# Side-chain substitutions in a minibinder against a mycobacterial alpha/beta hydrolase fold protein

A surface that mixes exposed aromatic and aliphatic side chains with charged ones poses a chemical problem: a binder has to cover the nonpolar parts without stranding polar groups away from water. The target here, an alpha/beta hydrolase fold protein from Mycobacteriaceae (possibly one domain of it), presented such a surface, mostly on helices. All complexes were computer models, and the binding outcomes drawn from them were predictions rather than measurements.

Target sequence: MPGSDDHGEQLFAWAVLAPVLIQHYSIVVPSDLQVSVCACSPGVRRSIDDWARHVSDQVAASIG

The starting binder had 84 residues and three helices: SNPYAGMSPKEIAFEKAKEIQIEVVQKKEGLSEKEIIRLERRIKKRIGEENIRDYKRMVKETGVPVSERDKRWLRTLRETIKLL

In silico complex, binder last:
Amino acid sequence: MPGSDDHGEQLFAWAVLAPVLIQHYSIVVPSDLQVSVCACSPGVRRSIDDWARHVSDQVAASIG
Amino acid sequence: SNPYAGMSPKEIAFEKAKEIQIEVVQKKEGLSEKEIIRLERRIKKRIGEENIRDYKRMVKETGVPVSERDKRWLRTLRETIKLL
Repeated sequence: MPGSDDHGEQLFAWAVLAPVLIQHYSIVVPSDLQVSVCACSPGVRRSIDDWARHVSDQVAASIG
Repeated sequence: SNPYAGMSPKEIAFEKAKEIQIEVVQKKEGLSEKEIIRLERRIKKRIGEENIRDYKRMVKETGVPVSERDKRWLRTLRETIKLL
């Protein structure tokens, strides 16, 4: 629930997201420019949307 | 104005992660594996720094005092950006 003004929510979201991005970065797929593999799950090919959803799911899990 | 008005932290995270990956995909052609890794880190750092600047601008424009909670989150974000 947004419990305060939007300024706090944006800052909070980034404070949780940044550590997730350290652990969940894309690994090169040289044969396919539109696809990435997250460092956390080798061999799992993700589209842009799939990767963003994967990361946002980790953020949600971190919040509890 | 705040482009994330009314969005949950998960929704904000999705949009920011997508923004990062779109830029990586757009710019990775012709780059080596090492260059792509550096590109991704640079994009993440830039967008994180933009978030801090946007927050500070909104505080100045609205005059709303920074809460102790927000001060802690600012410290955490600044430290984490250094690790990107």

Each design was made from, and compared with, the best one so far, called the baseline.

## Design 1: K10E and L84E

Together, K10E and L84E were predicted to impair binding severely. Binder K10 had formed a salt bridge with target D57 and lain against S56 and A60, while binder L84 had touched target I22. The variant could not be placed reliably. Charge repulsion at position 10 and lost nonpolar contact at 84 were both plausible causes.

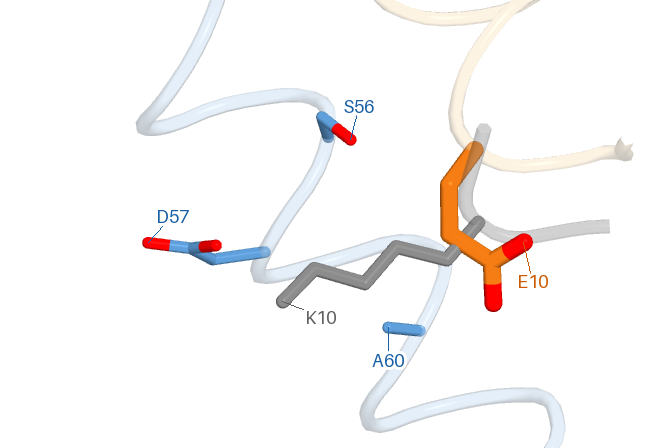
Binder K10E, with the old side chain in gray, the new one in orange, and target S56, D57 and A60 in blue. Each close-up shows one of several predicted models, with close polar atoms joined by dashes; the description keeps to bonds found in a majority of the models.

## Design 2: I22K and D70S

Predicted affinity fell with I22K and D70S. Binder I22 had rested on target I48, whereas lysine found no lasting partner. Binder position 70 gave up target L11 and only grazed F12. The binder also shifted, losing contacts with target Q10, F12 and A13 while making others, so the cost could not be traced to one site.

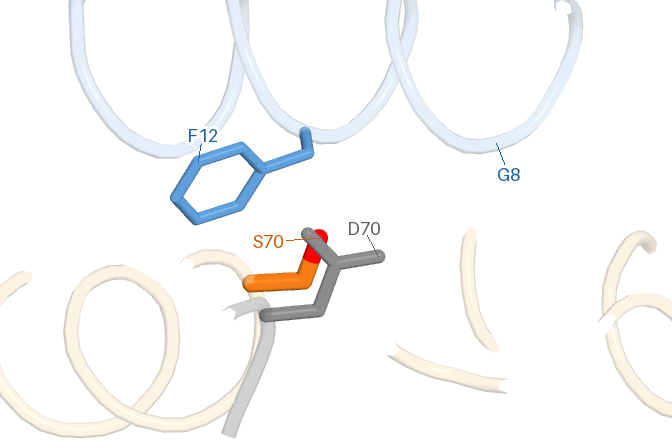
Binder D70S near target G8 and F12, with the old binder superimposed on the new pose.

## Design 3: E29W and I36A

The pair E29W and I36A came out far behind in the prediction. Binder E29 had contacted target L33, and binder I36 had covered target V28. No dependable pose emerged to show what replaced these contacts. Tryptophan may have crowded the loop, or alanine may have been too short to reach the valine.

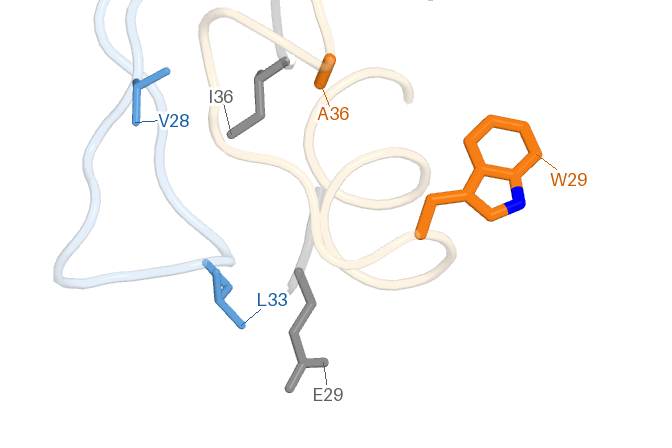
Binder E29W and I36A beside target V28 and L33, overlaid on the baseline pose.

## Design 4: E29M and I47M

Combining E29M with I47M gave a large predicted loss. The original side chains had met target L33 and W14, respectively. Methionine could in principle suit either nonpolar partner, but the modeled complex was too uncertain for its contacts to explain the result.

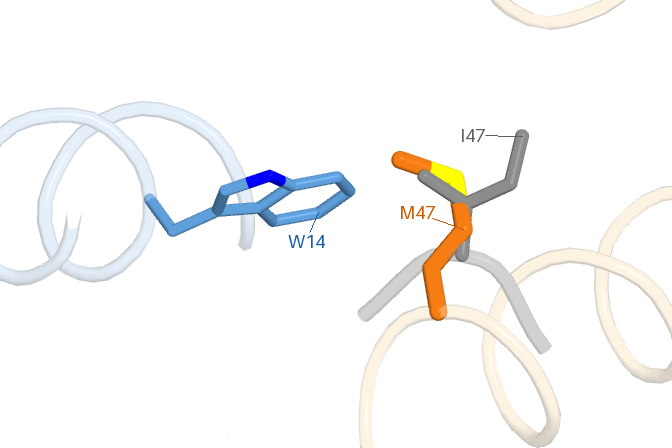
Binder I47M beside target W14, overlaid on the baseline pose.

## Design 5: Q21F and I47T

With Q21F and I47T, predicted affinity fell sharply. Binder Q21 had hydrogen-bonded to target S36 while lying against I48 and W51. A phenylalanine side chain cannot make that bond, and threonine offers target W14 less nonpolar surface than isoleucine. Either could have mattered, but the variant had no trustworthy pose in which to check.

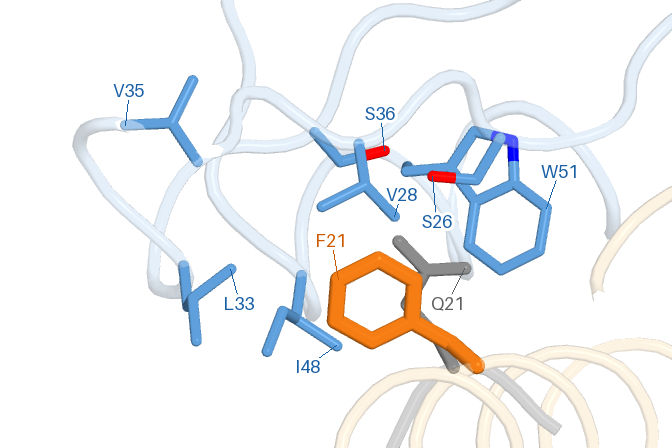
Binder Q21F among target residues including S26, S36, I48 and W51.

## Design 6: P9A

P9A was predicted to improve binding. Proline, early in the binder's first helix, had touched target E9, F12, A13 and I63. Alanine kept the F12 and A13 contacts and made a backbone hydrogen bond to target E9, while binder I12 reached target E9 and Q10. Proline lacks a backbone NH, so supplying one may have helped seat this end of the helix. P9A entered the baseline.

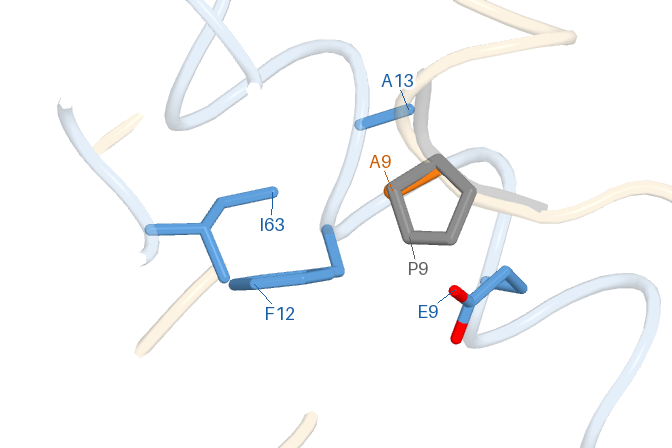
Binder P9A with target E9, F12, A13 and I63.

## Design 7: I47R and W73S

I47R with W73S came out ahead in the prediction. Arginine lay against target W14 as isoleucine had, a pairing that can allow a cation–π interaction. Binder W73 had covered target L11, F12 and A15, of which serine retained only L11. Meanwhile, binder R69 gained a salt bridge to target E9, a hydrogen bond to the G8 backbone and contact with F12. Removing the indole may have made room for it, although neither substitution was tested alone. Both were carried forward.

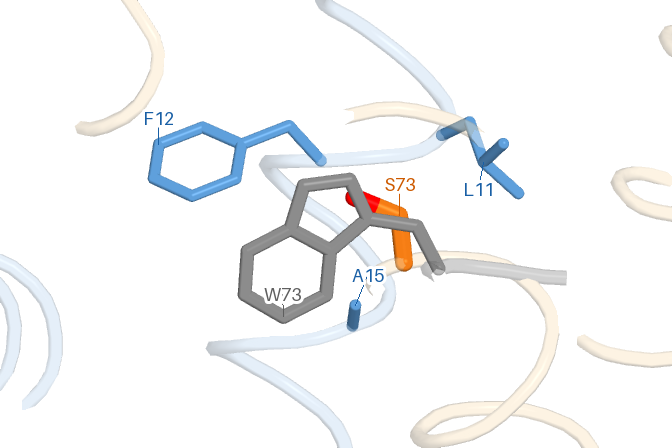
Binder W73S with target L11, F12 and A15.

## Design 8: A17F, Q21M and I36L

A17F, Q21M and I36L together brought a steep predicted loss. Binder A17 had nestled against target W51, A52 and V55, where a phenyl ring might not fit. Methionine could not reproduce binder Q21's hydrogen bond, made to target S26 in this baseline, and leucine altered the shape facing target V28. With no reliable pose, these explanations remained tentative.

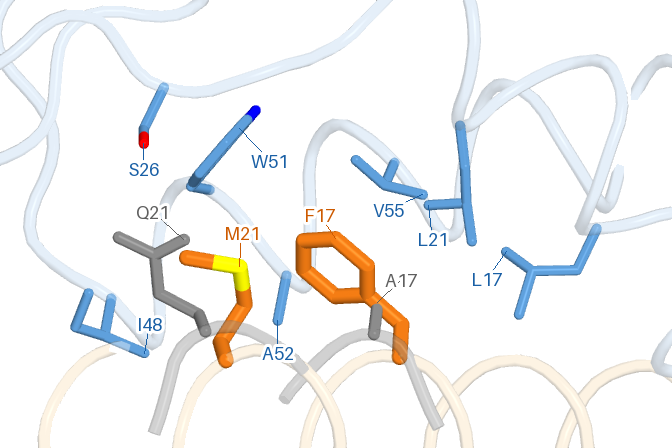
Binder A17F and Q21M with target residues including S26, W51, A52 and V55.

## Design 9: Y4R and N51D

Y4R and N51D left predicted affinity about level. Binder Y4 had leaned on target Q10, whereas arginine held no consistent contact. Aspartate at 51 stayed against target W14. Hydrogen bonds to target E9 and L21 disappeared, and binder K16 replaced binder N2 in bonding to target Q10. The changes seemed to matter little overall, and the baseline was retained.

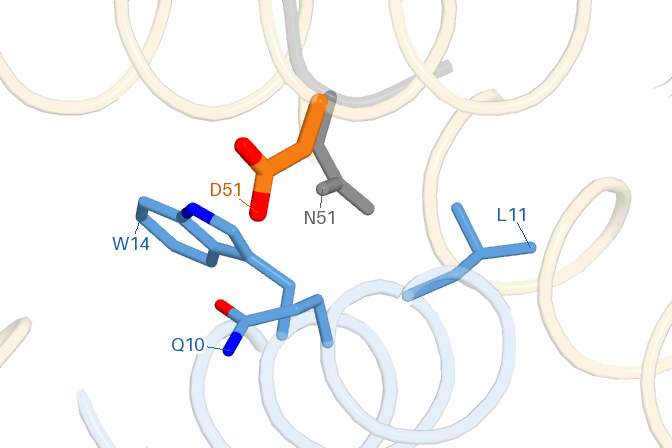
Binder N51D with target Q10, L11 and W14.

## Design 10: E40D and N51V

E40D plus N51V was predicted to impair binding. Binder E40 had hydrogen-bonded to both the backbone and side chain of target S26. Aspartate, a methylene shorter, scarcely reached that residue. Valine at 51 kept target W14 and added L11, so the lost hydrogen bonds were the likelier cause, though this was not isolated.

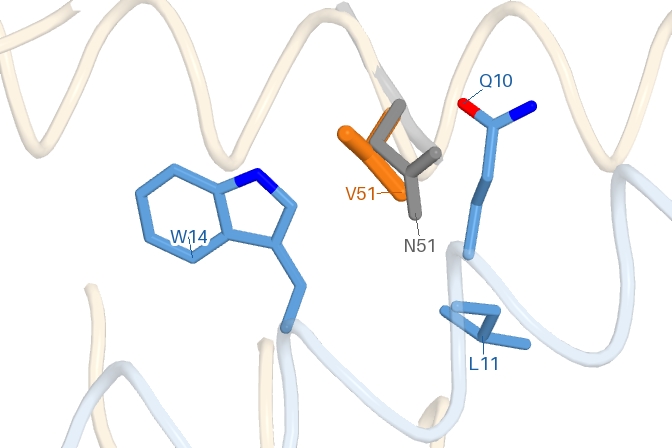
Binder N51V with target Q10, L11 and W14.

## Design 11: I22F and D54T

The prediction hardly moved with I22F and D54T. Phenylalanine took over isoleucine's contact with target I48, and binder position 54 only brushed target H7 before and after. The larger ring apparently offered nothing extra, and neither substitution was kept.

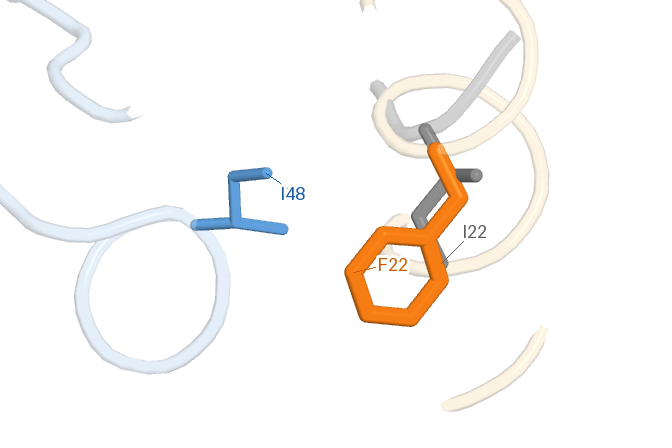
Binder I22F beside target I48.

## Design 12: F14S

F14S alone caused a large fall in predicted affinity. The binder's ring had lain across target A52 and R53, while serine made only glancing contact with A52 and S56. Binder A17 also lost target A52, and contacts with target A15 and I22 lapsed farther away. The ring's broad nonpolar face probably helped hold the whole binder in position.

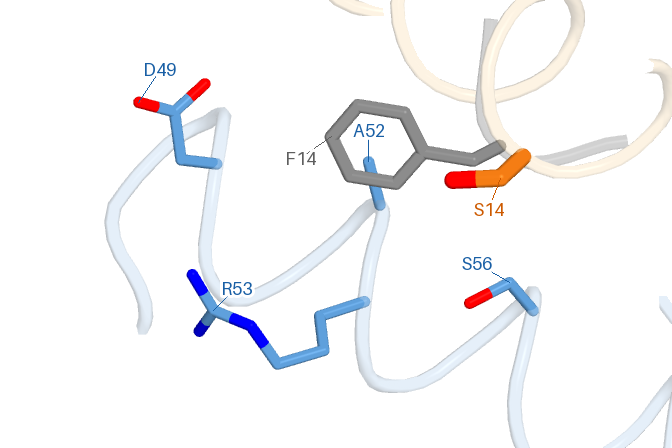
Binder F14S with target D49, A52, R53 and S56.

## Design 13: A13G

A13G finished far behind the baseline in the prediction. The binder's alanine had pressed against target V59, whereas glycine merely skimmed target A13, L17 and S56. Removing the methyl group probably left a gap, and glycine's flexibility may also have destabilized the first helix.

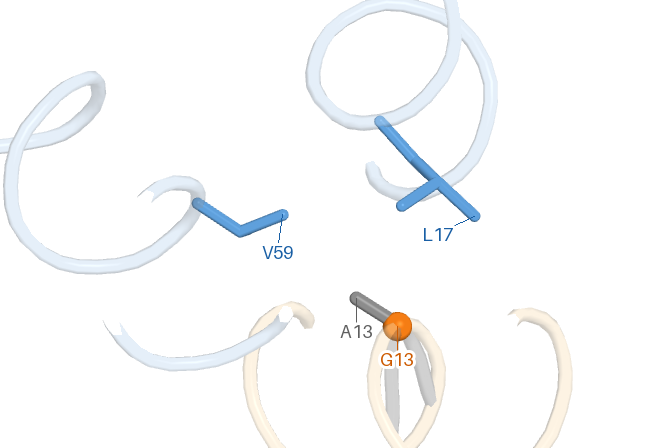
Binder A13G with target L17 and V59.

## Design 14: L84F

Predicted binding was essentially unchanged by L84F. Leucine had touched target I22, and phenylalanine extended this to A18 and L21. Broader coverage brought no evident benefit, perhaps because a chain's last residue tends to be mobile. The baseline kept leucine.

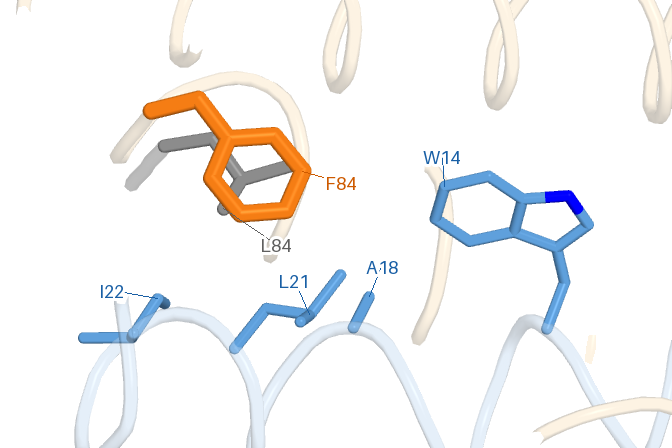
Binder L84F with target W14, A18, L21 and I22.

## Design 15: K16V and K28A

K16V and K28A produced a predicted gain. Valine preserved the contact with target W14 and added L17, plausibly suiting this nonpolar patch better than lysine. Alanine at 28 still touched target L33 but gave up a hydrogen bond to its backbone and contact with target V28. Elsewhere, the backbone of binder G6 bonded to target D6. The two contributions could not be separated, and both substitutions joined the baseline.

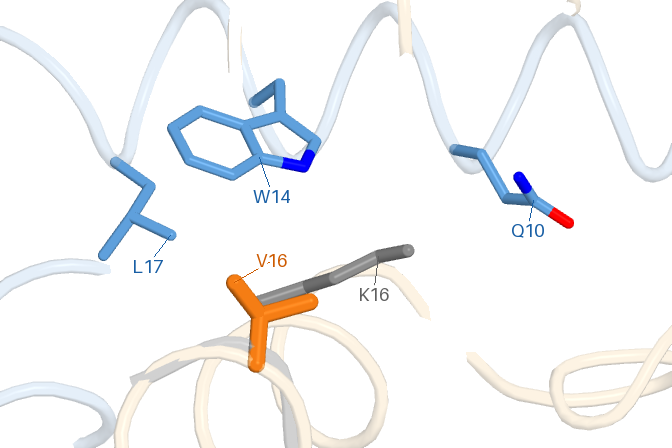
Binder K16V with target Q10, W14 and L17.

## Design 16: Q21F

On its own, Q21F was predicted to impair binding. The ring retained target I48 and W51 and reached V28, Q34 and S36, but glutamine's hydrogen bond to target S26 was gone. Wider contact apparently did not make up for that polar interaction. This agreed with designs 5 and 8, which had also made the position nonpolar.

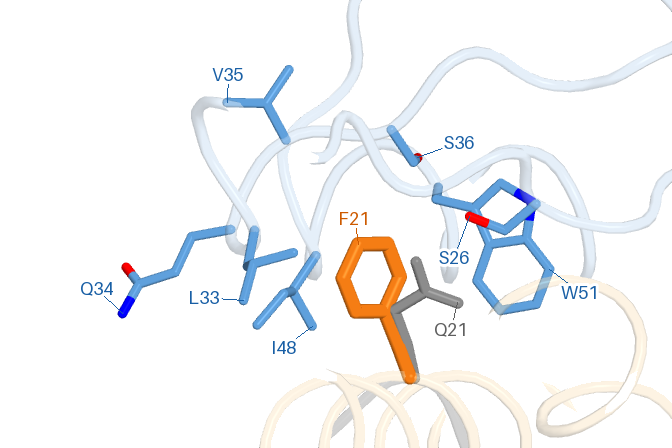
Binder Q21F with target residues including S26, Q34, S36, I48 and W51.

## Design 17: V16Y and N51T

V16Y with N51T roughly tied the baseline in the prediction. Tyrosine kept target W14 and L17 and hydrogen-bonded to the Q10 backbone, while threonine touched target L11 as well as W14. Losses elsewhere, including the bond from binder G6 to target D6, may have offset these additions. Neither substitution was adopted.

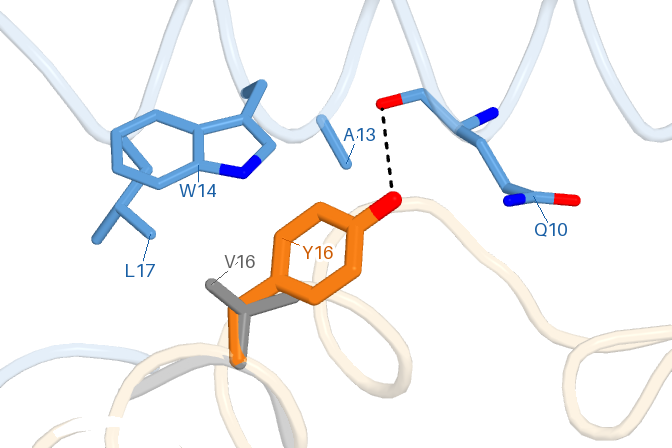
Binder V16Y with target Q10, A13, W14 and L17.

## Design 18: A17L, G48M and T80V

Predicted affinity dropped steeply with A17L, G48M and T80V. Each larger side chain touched more of the target: leucine added L17, L21, W51 and S56, methionine lay on W14 and A18, and valine added I22. However, binder A13 lost target S56 and V59, and binder K10 lost S56. Leucine may have wedged the first helix away, consistent with design 8, although position 17 was never changed alone.

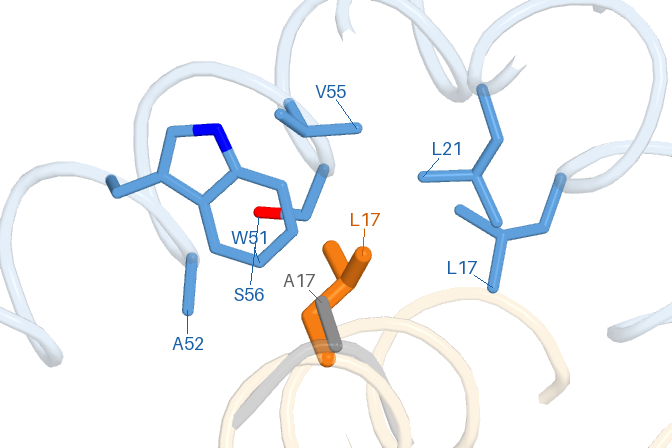
Binder A17L with target L17, L21, W51, A52, V55 and S56.

## Design 19: A5K, K44I and M58Y

The combination of A5K, K44I and M58Y was predicted to improve binding. Tyrosine stayed against target H7 and added a hydrogen bond to the backbone of target S4. Isoleucine maintained contact with target L21 without lysine's bond to its backbone, and position 5 remained marginal beside target D6. Binder Q21 and I37 also gained target V28 and Y25, respectively. No single substitution could be credited, and all three were kept.

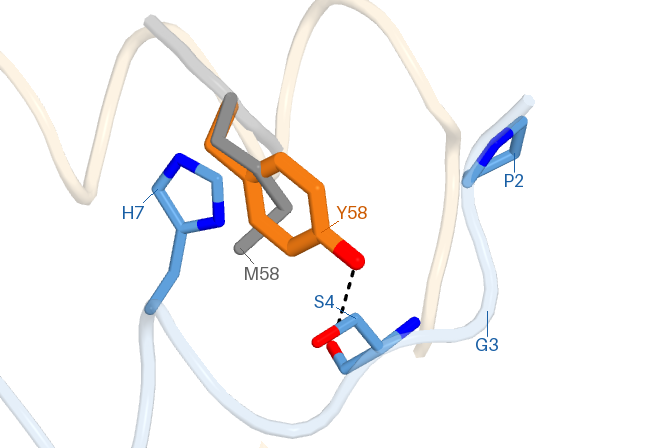
Binder M58Y with target P2, G3, S4 and H7.

## The best design and the target's preferences

The best design carried A5K, P9A, K16V, K28A, K44I, I47R, M58Y and W73S. It came out far ahead of the start in the prediction, with a confidently modeled interface.

Final sequence: SNPYKGMSAKEIAFEVAKEIQIEVVQKAEGLSEKEIIRLERRIIKRRGEENIRDYKRYVKETGVPVSERDKRSLRTLRETIKLL

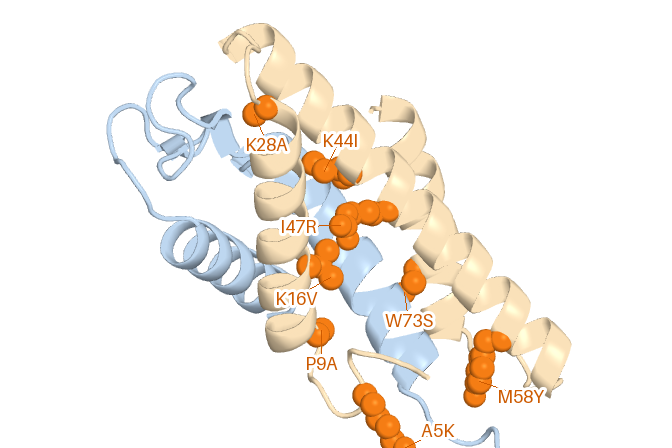
The final complex, with the target in pale blue, the binder in pale orange and side chains that differ from the start as orange spheres.

The predictions favored a first helix fitted closely to the target helix bearing A52, V55 and V59. The clearest evidence came from single substitutions in the binder: alanine was preferred to glycine at 13, phenylalanine to serine at 14, hydrogen-bonding glutamine to phenylalanine at 21, and alanine to proline at 9.

Combined substitutions suggested, less firmly, a small side chain at binder position 17, lysine at 10 opposite target D57, a nonpolar residue at 22 against target I48, and glutamate's reach at 40 toward target S26. The favored combinations also set binder V16 and R47 against target W14, Y58 near the target's N-terminus, and a small S73 beside R69, which paired with target E9. Binder positions 4, 51, 54 and 84 tolerated at least some change.

The predictions argued against trimming binder positions 13 or 14 or making 21 nonpolar, and probably against enlarging 17, shortening 40 or reversing the charge at 10. They favored matching side-chain size and polar partners to each site over simply touching more of the target.